Nanobody variants against a GNAT family acetyltransferase

The target was an acetyltransferase of the GNAT family from Actinomycetes. Its binding site combined short stretches of strand with neighbouring loops and helices, presenting both nonpolar and charged side chains.

Target sequence: MNGPYEDERTRAGAESDAGTDPGTERGARSRLEVCPPLGDAALNTLFAAAWPGHEPTDFGARLRHSLLWVAAFRGEELTGFVNVVGDGGVHAFVLDTTVHPSARRRGLGVRLVRRAADEARRAGARWLHVDYEPHLTGFYERCGFAPTAAGLRRLG

Starting binder, a 120-residue nanobody (VHH): EVQLVESGGGLVQAGGSLRLSCAASGFTVSNYPMYWYRQAPGKEREWVAAILPRGVTGYADSVKGRFTISRDNSKNTVYLQMNSLKPEDTAVYYCNVELRLLGRPYGNYWGQGTQVTVSS

Predicted starting complex, target first:
Amino acid sequence: MNGPYEDERTRAGAESDAGTDPGTERGARSRLEVCPPLGDAALNTLFAAAWPGHEPTDFGARLRHSLLWVAAFRGEELTGFVNVVGDGGVHAFVLDTTVHPSARRRGLGVRLVRRAADEARRAGARWLHVDYEPHLTGFYERCGFAPTAAGLRRLG
Amino acid sequence: EVQLVESGGGLVQAGGSLRLSCAASGFTVSNYPMYWYRQAPGKEREWVAAILPRGVTGYADSVKGRFTISRDNSKNTVYLQMNSLKPEDTAVYYCNVELRLLGRPYGNYWGQGTQVTVSS
Repeated sequence: MNGPYEDERTRAGAESDAGTDPGTERGARSRLEVCPPLGDAALNTLFAAAWPGHEPTDFGARLRHSLLWVAAFRGEELTGFVNVVGDGGVHAFVLDTTVHPSARRRGLGVRLVRRAADEARRAGARWLHVDYEPHLTGFYERCGFAPTAAGLRRLG
Repeated sequence: EVQLVESGGGLVQAGGSLRLSCAASGFTVSNYPMYWYRQAPGKEREWVAAILPRGVTGYADSVKGRFTISRDNSKNTVYLQMNSLKPEDTAVYYCNVELRLLGRPYGNYWGQGTQVTVSS
């Protein structure tokens, strides 16, 4: 059951499957915001928690180039993030789908990516692209992506 | 020199409208995410709205559907149209940008703020 999908995946019915603690964990749901201000400290904290080997990154420089981003918060804590880039044409690209380990398995990743897709469409995109490790196929299919051939070339 | 100057605040009755302006100099507003924040007495400053270089906008839940952020690139100015104002909207409103300009300090720049007071 807990195969390669757990990092990005939210299971339908996770509450019935989780053997859950009653209380604050079940009542605390992240809210989504479109393009809220995000500081480097908050983003680096989130990425360090979610990605082994994360190196401190200048996210402010990167977000200047974004078409949009969506963030998830529990109170003031950043619990999720997704970035979308594009050139103003009909194609846009999802980057950096990230969910804090404490907020996984509650559908947050799918909510983030679906909201990003809606906002990209409103911004004029007609095609949304993502590249991902094969174990994430189910997650991105639930987000509405169909598999297609792609290429990846290392430049350095 | 980087400068943000807010204007357009005032006293208005609940249900009314105001338009705030943020005139910017020393950088091009369409090249950076631009934000409105507000700070009510005794409260922490909170984010209100954003406009990104390509025109995507975002809003805090408390103002969605009532406030609209926009900009006029020819005037290097960002606006906040505030409709259906409530007493809870009473605050000093600030314009904000985070800059990385050659020869300028990296960091957040703020205007002086403009007071909005909504009477019930």

All structures were predicted, and all binding outcomes were computed from them rather than measured. Numbering runs sequentially along each chain and follows no antibody scheme. Each variant was made from, and compared with, the best design so far, called the incumbent.

The first variant was N31Y/Y32I/Y35M, all in CDR1. Binder Asn31 had grazed target Arg64, Tyr32 had rested against that arginine, and Tyr35 had lain on target Pro37. Against the starting design, predicted binding was far weaker. The variant could not be placed reliably on the target. Removing two aromatic contacts was a plausible cause, though the three edits could not be separated.

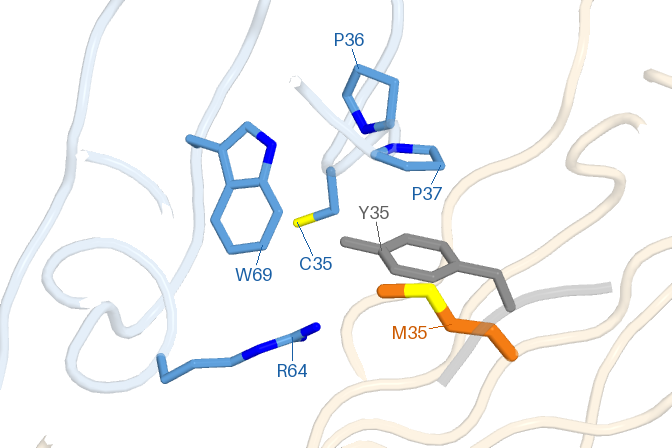
Y35M near target Cys35, Pro36, Pro37 and Trp69, with the old side chain in gray, the new one in orange and target residues in blue. Throughout, dashed lines are the polar contacts of just the one model drawn; the discussion ignores those that don't recur across predictions.

Y32S changed only the CDR1 tyrosine lying against target Arg64. The edit was expected to weaken the complex, and no dependable binding geometry emerged. Serine was probably too short to replace the ring's contact with the arginine, and it brought no charge to compensate.

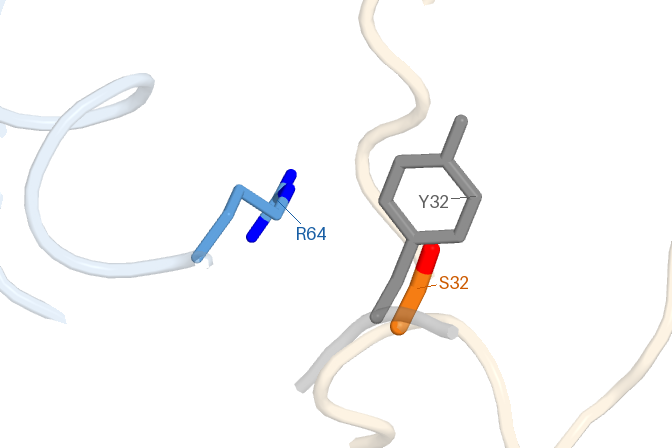
Y32S beside target Arg64.

Y35T/R100W replaced the tyrosine on target Pro37 and a CDR3 arginine that formed salt bridges with target Asp40 and Asp58 and touched Gly60. With these edits, modelled binding appeared greatly diminished, and the starting design remained the incumbent. The binder's placement was uncertain. Tryptophan cannot form salt bridges and threonine covers less of a proline than tyrosine does, so either edit may have contributed.

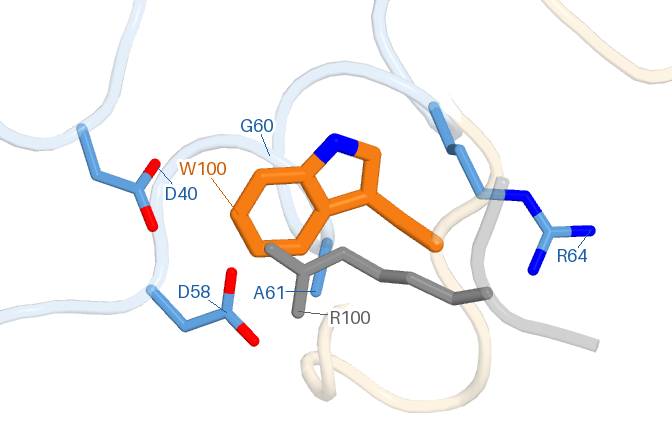
R100W laid onto the earlier design's pose, with target Asp40, Asp58, Gly60, Ala61 and Arg64.

Y32E put an acid in place of the ring against target Arg64. Predicted affinity turned out higher, and the variant became the incumbent. Glu32 formed a salt bridge with Arg64, suggesting that a complementary charge could more than repay the loss of the ring where serine could not. Elsewhere, binder Lys64 gained a hydrogen bond to the backbone of target Leu32, and binder Arg100 came against target Arg64 despite their like charges. Binder Pro33 and Tyr37 lost contact with target Trp69 and Pro37, respectively.

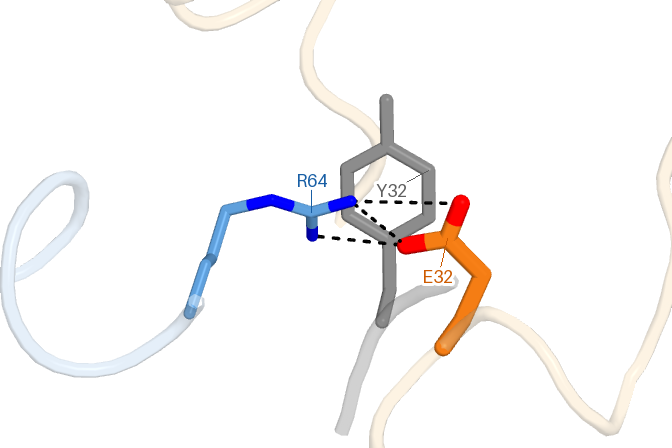
Y32E beside target Arg64.

G107R altered a CDR3 glycine that had no lasting contact with the target. Computed binding suffered. Arg107 made no steady contact either, but binder Tyr106 settled against target Arg64, while binder Arg100 lost its salt bridge to target Asp58 and its contacts with Gly60 and Ala61. Replacing a flexible glycine may have rearranged the loop at Arg100's expense.

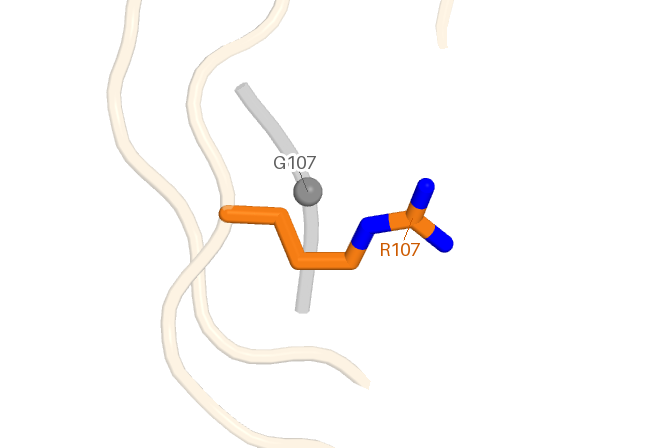
G107R, with no target residue close enough to be drawn.

R54M/V56L/G58R lay in CDR2. Arg54 had touched target Leu67 and Asp87 and hydrogen-bonded to the backbone of Gly86, Val56 had met target Leu68, and Gly58 had brushed target Val34. With these edits, the modelled association seemed to deteriorate sharply. No trustworthy pose was found. Extra bulk at positions 56 and 58 might have crowded the interface, but none of the edits was tested alone.

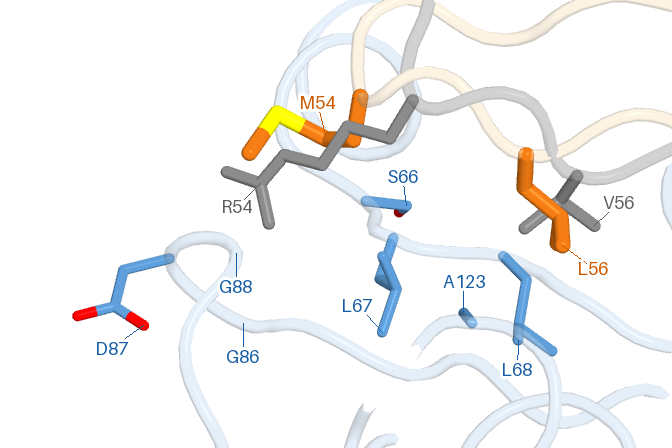
V56L and R54M near target Leu67, Leu68, Gly86 and Asp87.

Y35V/R54G/R100V changed one residue in each CDR. Tyr35 had covered target Pro37, Arg54 had reached target Leu67, Gly86 and Asp87, and Arg100 had paired with target Asp58 while touching Gly60, Ala61 and Arg64. Against the incumbent, predicted binding was far weaker. The model gave no reliable complex, probably because so much contact surface and a salt bridge were removed together.

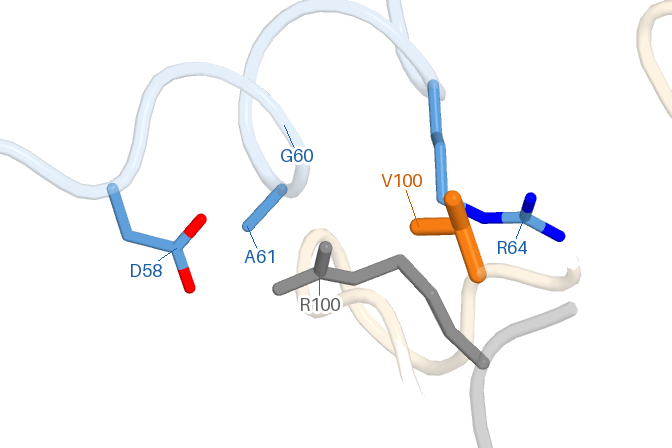
R100V laid onto the earlier design's pose, with target Asp58, Gly60, Ala61 and Arg64.

N31E/R54L/Y106R also spanned the three CDRs. Asn31 had only skimmed target Arg64, Arg54 had met target Leu67, Gly86 and Asp87, and Tyr106 had no steady partner. The edits were expected to strengthen the complex, and all three were carried forward. Leu54 kept the contacts with Leu67 and Asp87 without the hydrogen bond to Gly86, Glu31 still only skimmed Arg64, and Arg106 made no lasting contact. Binder Trp47 gained a contact with target Cys35, and binder Lys64 lost its hydrogen bond. A leucine beside a leucine and an acid near an arginine were both reasonable matches, but the gain could not be assigned to one edit.

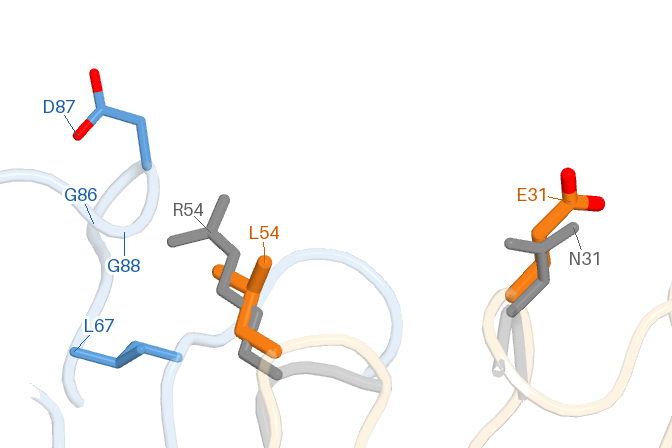
R54L and N31E, with target Leu67, Gly86, Asp87 and Gly88.

E31D/L54I/R100N changed the glutamate at the edge of target Arg64, the leucine on target Leu67 and Asp87, and the arginine paired with target Asp58. In their presence, computed binding appeared much diminished. Asp31 had no steady contact, Ile54 touched only Leu67, and binder Val56 lost its own contact with that target leucine. Asn100 lay against target Arg64 but did not reach Asp58, Gly60 or Ala61. The lost salt bridge and sparser CDR2 packing could both have mattered.

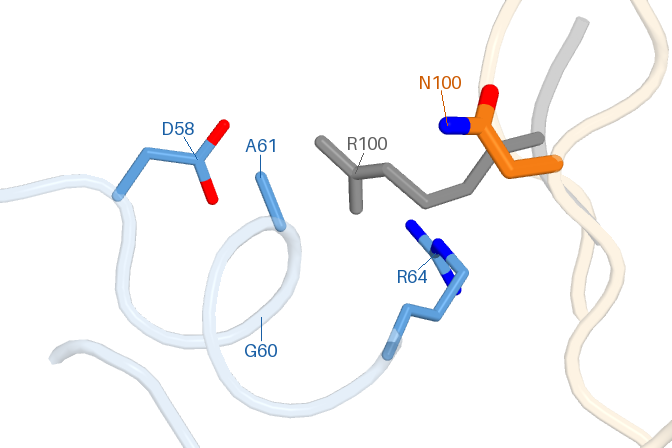
R100N with target Asp58, Gly60, Ala61 and Arg64.

Y35F/L52N/Y59W edited the tyrosine on target Pro37 and two CDR2 residues: Leu52, which sat against target Cys35 and Trp69, and Tyr59, which grazed target Val34. Predicted binding suffered badly, and the binder had no well-defined pose. A polar amide may have been a poor fit against cysteine and tryptophan, although the lost hydroxyl at 35 or the larger ring at 59 could also have been responsible.

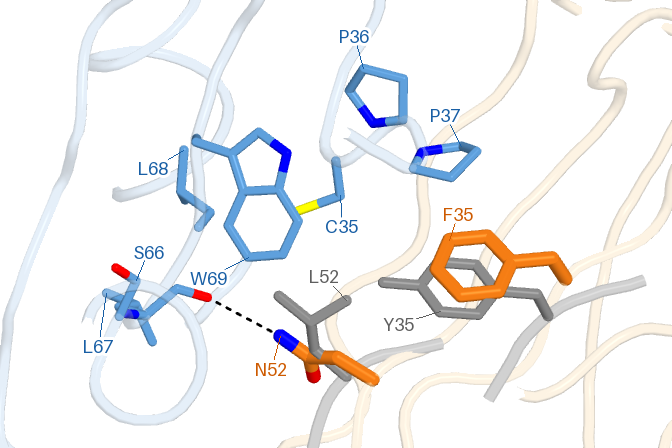
L52N and Y35F near target Cys35, Pro37, Leu67 and Trp69.

L52T changed only the leucine against target Cys35 and Trp69. With it, the modelled association seemed to improve, and this variant became the incumbent. Thr52 kept both contacts and added a hydrogen bond to the backbone of target Leu67. Threonine probably suited the spot because it offers a methyl group for packing alongside a hydroxyl for the backbone. Binder Glu32 and Pro33 now packed against target Arg64, and Pro33 regained target Trp69. Binder Arg100 moved clear of the like-charged Arg64, while binder Trp47 lost its contact with target Cys35.

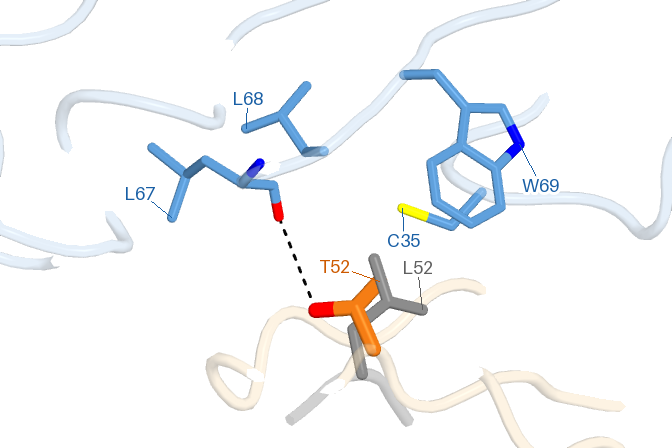
L52T with target Cys35, Leu67, Leu68 and Trp69.

Y35W/L54M/R100S replaced the tyrosine on target Pro37, the leucine on target Leu67, and the arginine that now bridged target Asp40 and Asp58. Predicted affinity turned out lower. Trp35 touched target Pro36, Pro37 and Trp69 and hydrogen-bonded to the backbone of Cys35, and Met54 reached target Leu67 and Asp87. Ser100, however, had no steady contact, and binder Arg106 lost a salt bridge it had acquired with target Asp40. The missing charge pairs may have outweighed the added packing, leaving the merit of tryptophan itself unresolved.

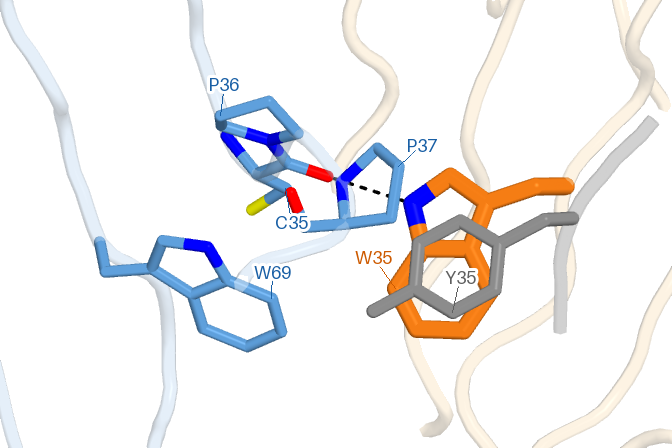
Y35W with target Cys35, Pro36, Pro37 and Trp69.

N108D placed an acid at a CDR3 position with no stable target contact. Computed binding suffered. Asp108 likewise had no steady partner, and the contacts did not explain the result.

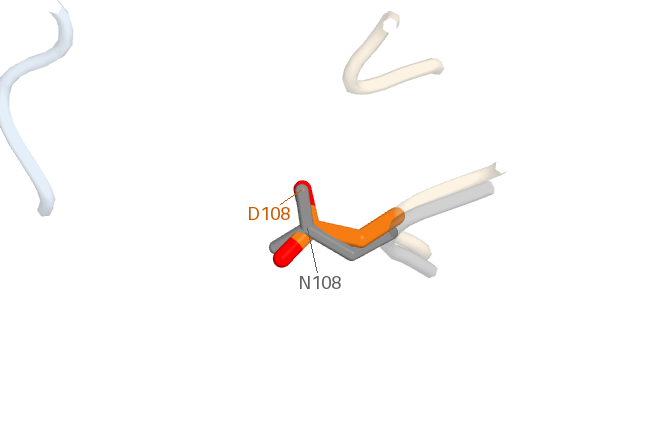
N108D, with no target residue close enough to be drawn.

R104E/G107R changed two CDR3 residues, neither in lasting contact with the target. With this pair, the modelled association seemed to improve, and both edits joined the incumbent. Neither new side chain engaged the target steadily, and binder Arg106 lost its salt bridge to target Asp40, so the contacts offered no clear reason. G107R alone had been unfavorable in an earlier incumbent, so the difference might have come from Glu104 offsetting its charge or from the edits adopted in between.

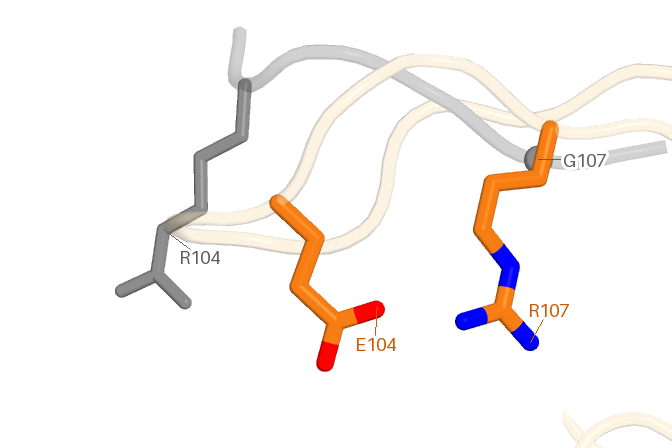
R104E and G107R, with the old binder laid onto the new pose and no target residue close enough to be drawn.

Y35K exchanged the CDR1 tyrosine on target Pro37 for lysine. Against the incumbent, predicted binding was far weaker. Lys35 still touched Pro37, but binder Ala50 lost its contact with target Cys35. Aromatic rings stack well on proline, and a flexible, charged chain was probably a poor substitute on this nonpolar patch.

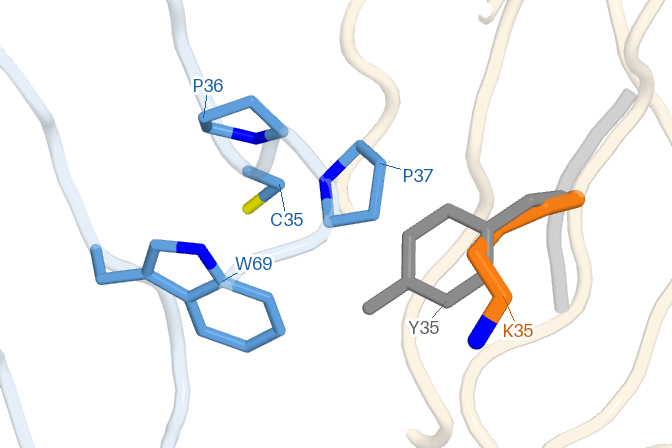
Y35K with target Cys35, Pro36, Pro37 and Trp69.

The best design overall carried N31E/Y32E/L52T/R54L/R104E/Y106R/G107R. It was predicted to bind far better than the starting design, and its interface was modelled with confidence.

Final sequence: EVQLVESGGGLVQAGGSLRLSCAASGFTVSEEPMYWYRQAPGKEREWVAAITPLGVTGYADSVKGRFTISRDNSKNTVYLQMNSLKPEDTAVYYCNVELRLLGEPRRNYWGQGTQVTVSS

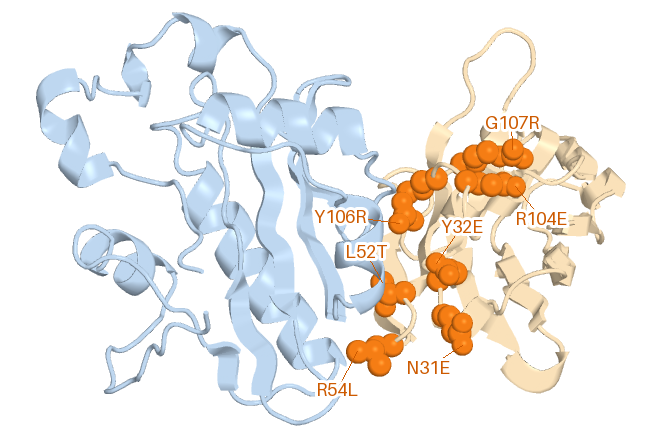
The whole final complex, with the target in pale blue, the binder in pale orange and side chains that differ from the start as orange spheres.

Taken together, the predictions favored nonpolar packing supported by complementary charges. They favored tyrosine at binder position 35 against target Pro37, which framework Tyr37 and Trp47 also touched. In CDR2 they favored threonine at 52, packing against target Cys35 and Trp69 while bonding to the Leu67 backbone, with binder Leu54 and Val56 covering target Leu67 and Leu68 between them. They favored glutamate at 32 opposite target Arg64 and arginine at 100 opposite target Asp58, an acid that binder Arg106 also paired with in the final model. Of the adopted edits, only Y32E and L52T were shown to help on their own.

The predictions disfavored lysine at 35, serine at 32 and, for unclear reasons, aspartate at 108, while arginine at 107 depended on its context. Every variant that replaced binder Tyr35 or Arg100 fared worse, and although Arg100 was never edited alone, the predictions favored keeping both.